User: A tryptophan sits among aliphatic side chains at one site on a Methylophaga protein containing a GreA/GreB transcription elongation factor C-terminal domain. I want to understand a nanobody modelled against that site.

Target sequence: MQTTSAFWFFIYVEVISVTIQPDIIISSLDLERLEALLGSFSAFNTLSNLNLEEELERATVVDSRHVPENVVSMNSTVQLSLSSSEAPFYVTLVYPKDVREDGSTLSILSPIGTALLGMKQGDEIYWPNPGGKNIKVRIENILYQPERSGDYHR

Starting nanobody: QVQLVETGGGLVQAGGSLRLSCAASGNTFDFLRMGWFRQAPGKQRELVAAIHVFDDAFYADSVKGRFTISRDNTKGSVYLQMNSLKPEDTAVYYCAARDPSGDGPGFKYWGRGTQVTVSS

The predicted pose of the binder on its target:
């Protein structure tokens, strides 16, 4: 098999998604939207898209009113900390159409966006940093979750 | 103190390509987000592209499909590959960066800029 940097990156991302993304709980609304999004890609299957498809296939689907309050769902705003930085920061996990230019959002189709979906407050992952130490990413807080806030149609 | 230095600007015919580079000099730090802005004469500075530490990228609608932002953490550099250049891409291009200590998603550090001129 290929041993290029791209090959190692794909393997590393896939392992991170599998090892730290246990079977998730997702609302029927989020599942419907994510499946529609993934169905629109006829020519491209990135490793991240394949990991997202697999994650959704094994997910426990619930009504929006039953999504646990401590789980990152679509459109949740989370506080992240990195081992490479002392200051935490906020990002919102969004669909591609909702990505904002000010950097406050991460797309679900990005490798980090896929990894964040379904994580719980306090969970950690290791993010690859070629040429340096891996970065530990921790969810410090979920500032906003649509389901927790009663926003069942966001 | 952080200083950002852009290189790679110049004159190019329409349809051509340029690659801009930006390197941080001075203190070493982790940027949460790096980006490229441009300002044409008589216009306001606008965001062209930005990239998170997680490699998640944003592009302005006017450049999607033609420009690609990337970063090289081993060199502390960010790049903007500009293809299919049009005369309306003529501007001074600025590198910008945000570190974790910032109070919001905005950019704190700015380069001096590099001129890109696209002739007909």
């Amino acid at each position: 098999m290929q041993t290029t940097s791209a090959f190692w990156f794909f393997i590393y991302v896939e392992v991170i998604s599998v090892t730290i993304q246990p079977d998730i709980i997702i609302s029927s609304l989020d599942l419907e939207r994510l499946e529609a999004l993934l169905g629109s890609f006829s020519a491209f299957n990135t490793l991240s898209n394949l990991n997202l498809e697999e994650e959704l296939e094994r997910a426990t689907v619930v009504d929006s009113r039953h999504v646990p309050e401590n789980v990152v769902s679509m459109n949740s705003t989370v506080q992240l900390s990195l081992s490479s930085s002392e200051a935490p920061f906020y990002v919102t996990l969004v669909y591609p159409k909702d990505v904002r230019e000010d950097g406050s959002t991460l797309s679900i189709l990005s490798p980090i966006g896929t990894a964040l979906l379904g994580m719980k407050q306090g969970d950690e992952i290791y993010w690859p940093n070629p040429g340096g130490k891996n970065i530990k990413v921790r969810i410090e807080n979920i500032l906003y979750q649509p389901e927790r806030s009663g926003d069942y149609h966001r | 103190q952080v200083q950002l230095v852009e290189t790679g600007g110049g004159l190019v015919q329409a349809g051509g390509s340029l690659r801009l580079s930006c390197a941080a000099s001075g203190n070493t730090f982790d940027f949460l987000r790096m980006g490229w802005f441009r300002q044409a004469p008589g216009k306001q500075r606008e965001l062209v592209a930005a990239i998170h530490v997680f490699d998640d990228a944003f592009y302005a609608d006017s450049v999607k499909g033609r420009f690609t932002i990337s970063r090289d953490n081993t060199k502390g550099s960010v790049y903007l590959q500009m293809n299919s250049l049009k005369p309306e891409d003529t501007a001074v291009y600025y590198c910008a960066a945000r570190d974790p200590s910032g109070d919001g998603p905005g950019f704190k550090y700015w380069g001096r800029g590099t001129q890109v001129t696209v002739s007909s």

How do the two meet?

Reply: All structures and binding effects here are computed, not measured. Numbering runs sequentially along each chain. The nanobody's CDR2 places Phe54 against that tryptophan, target Trp127, and against target Leu80, Leu82, Phe89, Leu106, Ile112 and Val137. Binder Arg33 and His52 hydrogen-bond to the backbone of a target loop, at Glu101 and Gly103 respectively. Each design mutates the nanobody and is compared with the parent sequence, meaning the best one so far.

User: What happens with Phe58Leu in CDR2 and Ser101Arg in CDR3?

Reply: The design ranks worse. Phe58 lies against target Arg100 and Glu101, while Ser101 only grazes target Ala87. The mutant has no reliable pose. Losing the ring's broad surface may hurt, but the two effects cannot be separated.

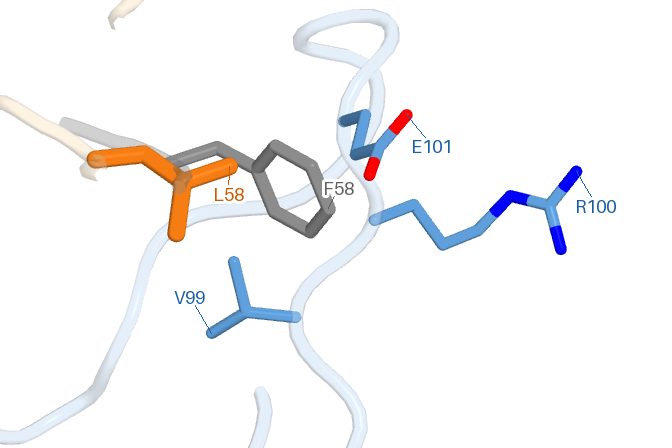
Phe58Leu beside target Val99, Arg100 and Glu101, with the old side chain gray, the new one orange and target residues blue. Each close-up shows one of several predicted models, with close polar atoms joined by dashes; the description keeps to bonds found in a majority of the models.

User: And Leu32Phe in CDR1?

Reply: It is predicted to be strongly deleterious. Leu32 rests on target Phe89, and with phenylalanine the complex cannot be modelled with confidence. Both are hydrophobic, so the rigid ring's size or shape is the likely problem.

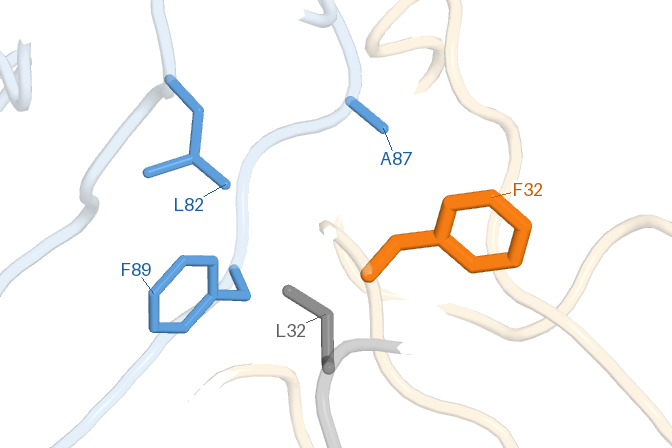
Leu32Phe with target Leu82, Ala87 and Phe89.

User: What about Arg33Ser, Asp56Tyr, Phe58Ala and Arg98His together?

Reply: That design comes out far behind in the prediction. In the parent sequence, Arg33 and Asp56 hydrogen-bond to the backbone of target Glu101 and Ser107 respectively, Phe58 covers target Arg100 and Glu101, and Arg98 makes no lasting contact. No dependable pose emerges, plausibly because polar anchors and packing surface change at once.

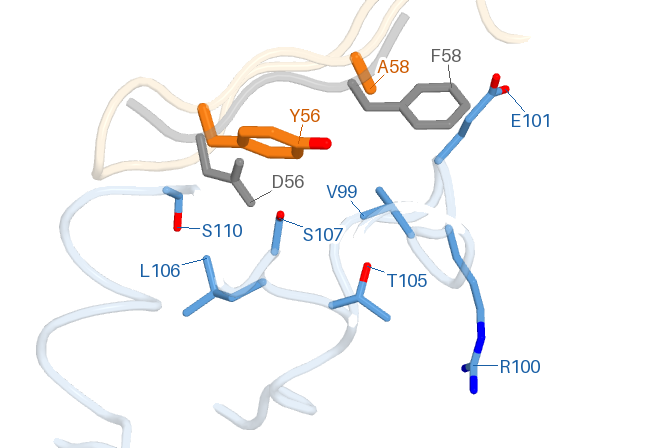
Asp56Tyr and Phe58Ala near target Arg100, Glu101, Leu106, Ser107 and Ser110.

User: How do Pro100Ile, Ser101Arg, Pro105Tyr and Lys108Asp in CDR3 fare?

Reply: They outperform in silico, and this design becomes the parent sequence. Pro100 meets target Ser85 and Ala87, whereas Ile100 lies on target Phe89, which binder Leu32 stops touching. Arg101 settles against target Ala87. Tyr105 keeps proline's contact with target Asp102 and extends to Gly103 and Ser104. Position 108 stays off the interface. Fuller packing may explain the gain, though no single mutation can be credited.

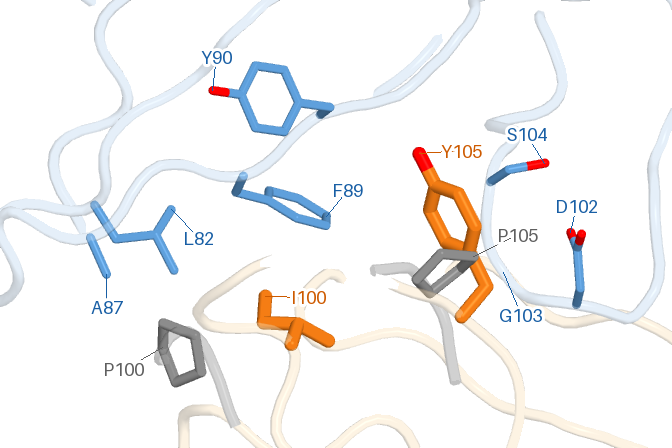
Pro105Tyr and Pro100Ile with target Ala87, Phe89, Asp102, Gly103 and Ser104.

User: What does Ile100Phe do?

Reply: The nanobody is predicted to bind much worse. Isoleucine's contact with target Phe89 gives way to an uncertain pose. Aromatic rings can stack favorably, but this spot seems to suit a more compact side chain.

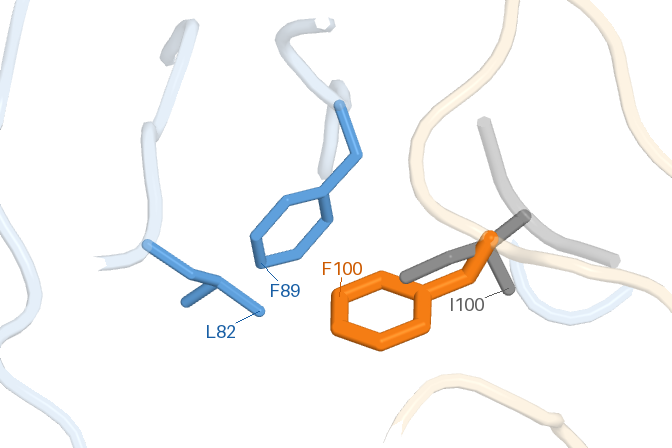
Ile100Phe beside target Leu82 and Phe89.

User: Consider Val53Arg, Ile100Thr, Arg101Thr and Tyr105Arg.

Reply: The combination ranks far worse. Val53 in CDR2 skims target Leu82 and Phe89, while the three CDR3 residues cover target Phe89, Ala87 and the loop around Asp102. The model finds no convincing arrangement for the mutant. Putting a charge and a hydroxyl beside hydrophobic target residues could be costly, although neither is tested alone.

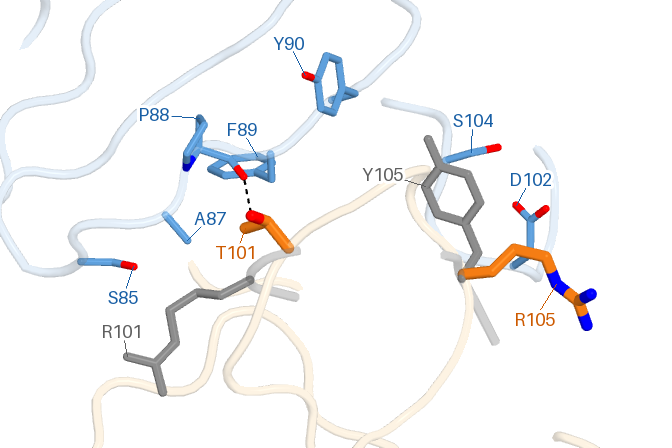
Tyr105Arg and Arg101Thr near target Ala87, Phe89, Asp102 and Ser104.

User: And Phe31Ile in CDR1 with Gly106Asp in CDR3?

Reply: This pair comes out ahead in the prediction, so both mutations join the parent sequence. Phe31 presses on target Leu82 and Ser85, whereas Ile31 only brushes those residues and Ser84. Binder Val53 now rests against target Leu82. Gly106 grazes target Asp102, but Asp106 has no stable contact. A smaller residue at 31 might let CDR2 settle closer, though either mutation could be responsible.

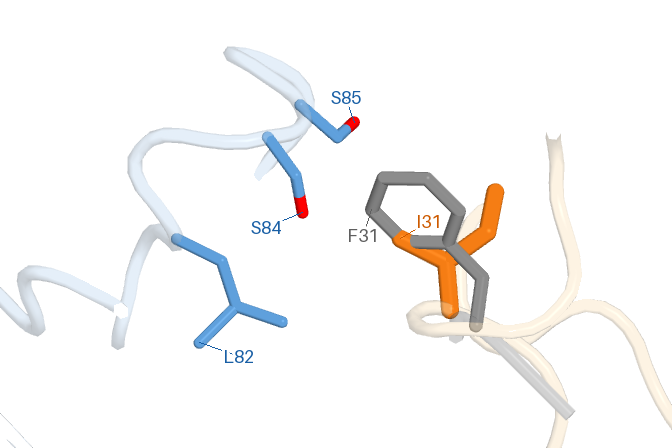
Phe31Ile with target Leu82, Ser84 and Ser85.

User: What is the effect of Asp30Pro plus Tyr105His?

Reply: It underperforms by a wide margin in silico. Asp30 in CDR1 hydrogen-bonds to target Ser84, and Tyr105 lies on target Asp102 and Ser104. The mutant's placement is unresolved. Proline removes the hydrogen-bonding side chain and restricts the backbone, while histidine offers a smaller, more polar ring. Either could matter.

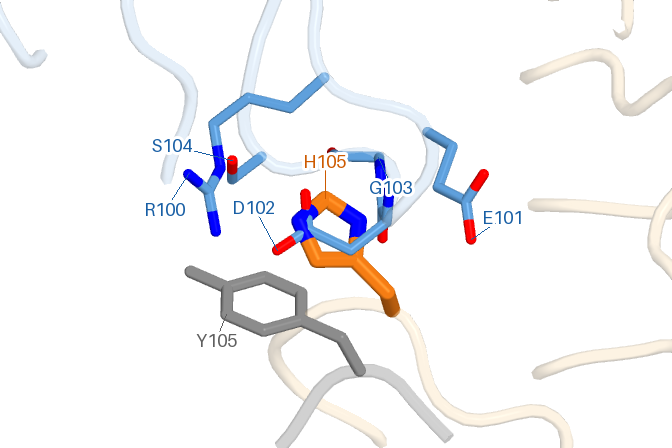
Tyr105His, laid onto the parent sequence's pose, beside target Asp102, Gly103 and Ser104.

User: What about Asp30Glu alone?

Reply: It is predicted to be neutral, and Asp30 stays. Glutamate keeps the charge but loses the hydrogen bond, making only glancing contact with target Ser84 and Ile135. That suggests the bond itself is dispensable.

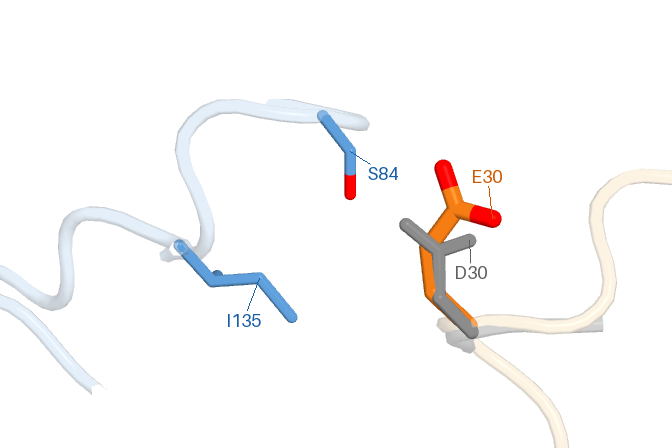
Asp30Glu with target Ser84 and Ile135.

User: How about Asp55Ile in CDR2 with Ile100Tyr?

Reply: Together they are predicted to be highly deleterious. Asp55 sits at the fringe of target Trp127 and Ile100 lies on target Phe89, but the mutant yields no trustworthy pose. The result echoes Ile100Phe and fits the idea that a large ring is unwelcome there. The part played by Asp55Ile remains unknown.

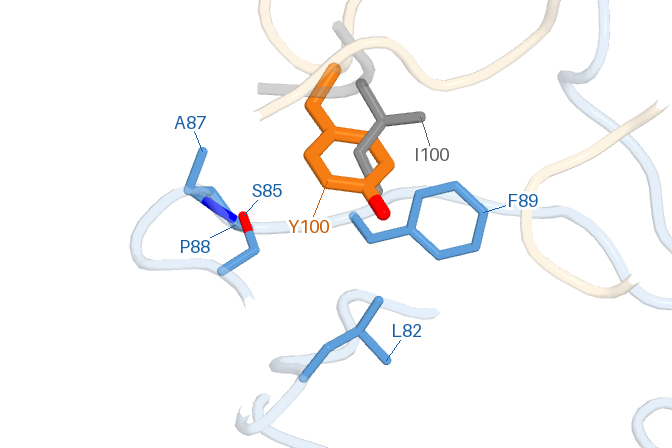
Ile100Tyr near target Leu82, Ala87 and Phe89.

User: What happens with Phe54Leu?

Reply: The design is predicted to bind better and becomes the parent sequence. Leucine keeps target Leu82, Ile112 and Val137, gives up Leu80, Phe89 and Leu106, and engages Trp127, which Phe54 no longer packs against by this stage. Meanwhile, binder Val53 gains target Phe89 and binder Phe58 gains target Val99. This mutation stands alone, so the benefit is its own. A smaller, flexible hydrophobic side chain probably fits the patch while letting its neighbors close in.

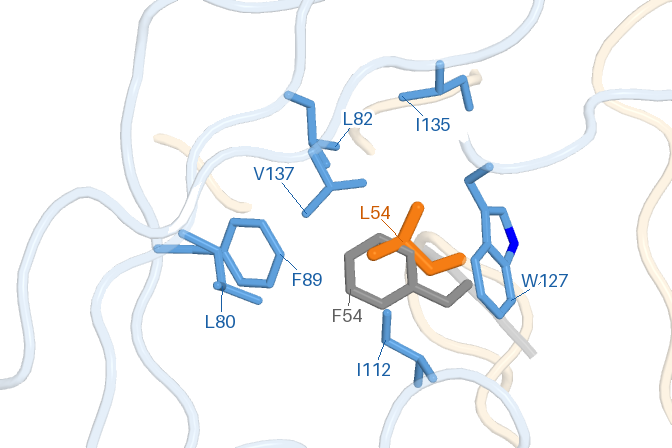
Phe54Leu among target Leu82, Phe89, Ile112, Trp127 and Val137.

User: And Ile31Phe with Phe107Tyr in CDR3?

Reply: This one comes out behind in the prediction. Either residue at 31 contacts target Ser85, and neither ring at 107 holds a contact with the target. Elsewhere, hydrogen bonds disappear from binder Asp30 to target Ser84 and from binder Arg33 to the backbone of target Asp102. The cost may therefore come from an indirect shift in CDR1.

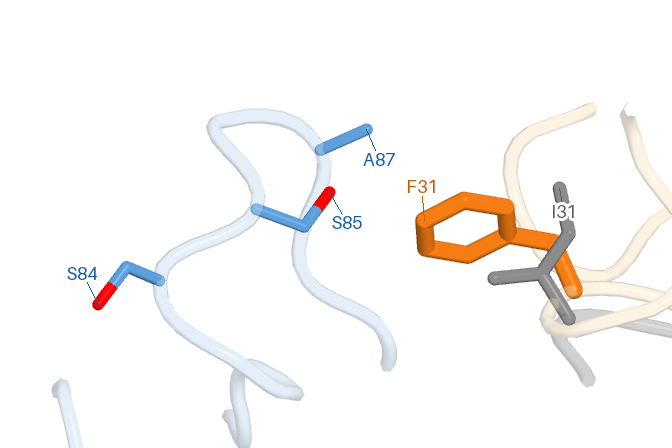
Ile31Phe beside target Ser84, Ser85 and Ala87.

User: What do Ile31Met, Asp56Glu, Arg98Tyr and Tyr105Arg give?

Reply: A design that ranks much worse. In the parent sequence, Ile31 touches target Ser85, Asp56 lies on target Leu106 and hydrogen-bonds to Ser110, Arg98 skims target Asp102, and Tyr105 covers target Asp102 and Ser104. The mutant cannot be placed reliably. Glutamate may be too long to reproduce aspartate's geometry, but the other mutations obscure the cause.

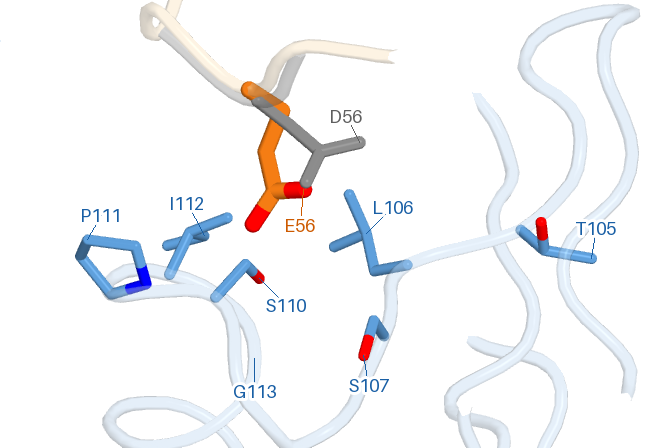
Asp56Glu, laid onto the parent sequence's pose, near target Leu106, Ser107 and Ser110.

User: How does Tyr105Leu compare?

Reply: It ranks about level, so Tyr105 is kept. Leucine holds on to target Asp102 and loses Ser104. Apparently neither the ring nor its hydroxyl is required for packing against this loop.

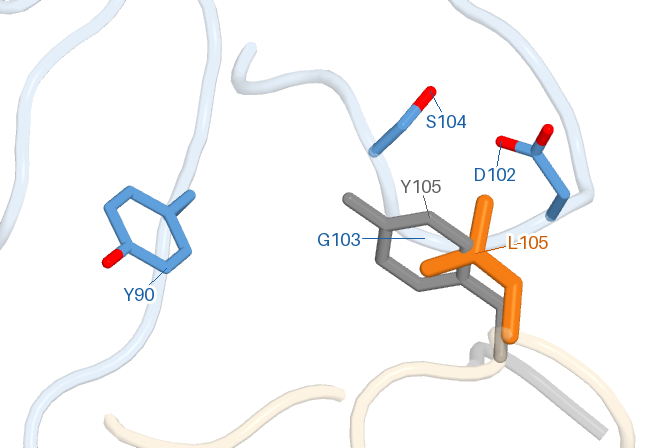
Tyr105Leu with target Asp102, Gly103 and Ser104.

User: And Asp103Leu in CDR3?

Reply: It underperforms in silico. Neither side chain makes a persistent contact with the target, so the interface does not explain the result. An effect on the shape of CDR3 is possible, but speculative.

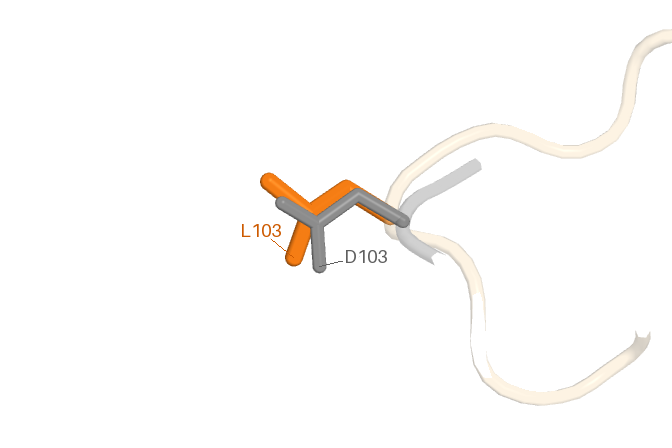
Asp103Leu, with no target residue close enough to be drawn.

User: What about Ile31Phe with Leu54Phe?

Reply: Binding is predicted to be worse. Phe31 adds target Leu82 to its contact with Ser85. Phe54 adds target Phe89 while keeping Leu82, Ile112, Trp127 and Val137, and binder Asp56 gains packing on target Ser110. However, binder His52 leaves target Phe89, binder Val53 leaves target Leu82, and binder Asp30 loses its bond to target Ser84. The rings seem to gain contact at their neighbors' expense, consistent with the Phe54Leu result.

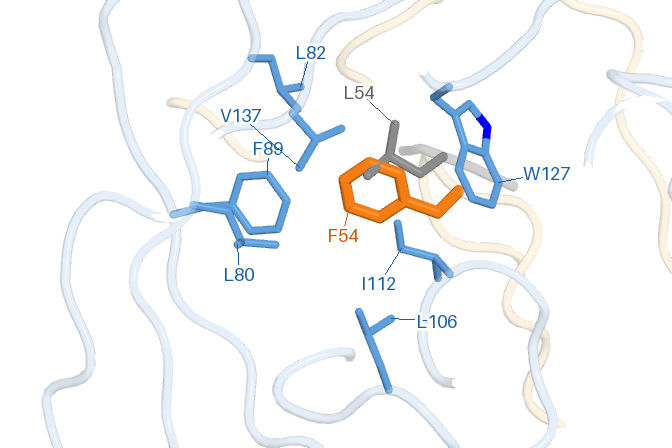
Leu54Phe among target Leu82, Phe89, Ile112, Trp127 and Val137.

User: How do Thr28Asp, His52Gly, Val53Ile and Phe58Asn fare?

Reply: They fall far behind in the prediction. Thr28 in CDR1 has no regular contact, but His52 touches target Phe89 and bonds to the Gly103 backbone, Val53 meets target Leu82 and Phe89, and Phe58 spans target Val99 to Glu101. No well-defined complex results. Removing the rings at 52 and 58 plausibly strips away too much support, though the individual effects are unknown.

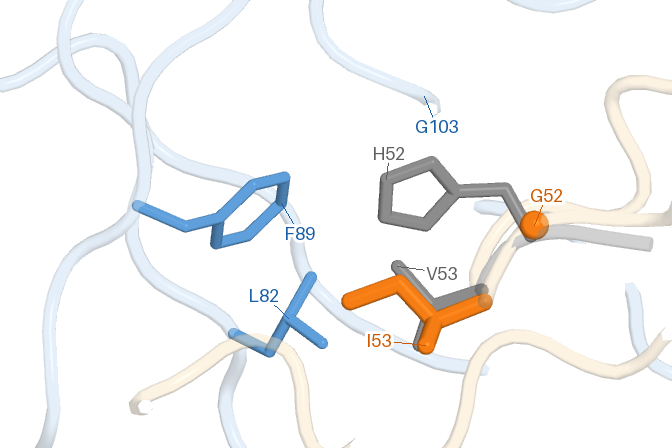
Val53Ile and His52Gly with target Leu82, Phe89 and Gly103.

User: Which design is best overall?

Reply: The one produced by Phe54Leu, which also carries Phe31Ile, Pro100Ile, Ser101Arg, Pro105Tyr, Gly106Asp and Lys108Asp. It ranks far better than the starting nanobody, although its predicted interface is only moderately confident.

Final sequence: QVQLVETGGGLVQAGGSLRLSCAASGNTFDILRMGWFRQAPGKQRELVAAIHVLDDAFYADSVKGRFTISRDNTKGSVYLQMNSLKPEDTAVYYCAARDIRGDGYDFDYWGRGTQVTVSS

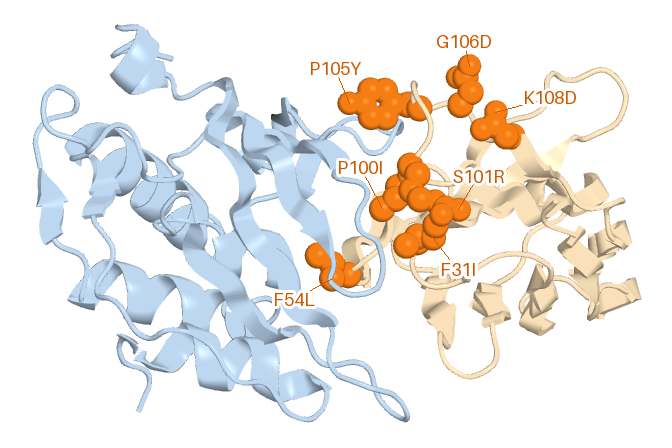
The whole final complex, with the target pale blue, the binder pale orange and side chains that differ from the start as orange spheres.

User: So what does this target want from a binder?

Reply: The predictions favor compact hydrophobic side chains on its hydrophobic patch. Binder Leu54, against target Leu82, Ile112, Trp127 and Val137, has the most direct support. Binder Val53 and Ile100 cover target Phe89. At the edge, binder Ile31 and Arg101 meet target Ser85 and Ala87, though their benefits are never isolated.

The favored designs also keep polar anchors: binder Arg33 and His52 bond to the target backbone from Glu101 to Gly103, and binder Asp56 bonds to target Ser110. Binder Phe58 and framework Leu47 pack on target Glu101. Designs altering positions 33, 52, 56 or 58 all rank worse, but always with other mutations present.

Binder position 30 tolerates aspartate or glutamate, and 105 tolerates tyrosine or leucine. The predictions argue against phenylalanine at 32, 54 and 100, and less conclusively against phenylalanine at 31 and tyrosine at 100. They also disfavor leucine in place of binder Asp103, despite its lack of contacts. Around target Phe89, they favor a close fit over added bulk.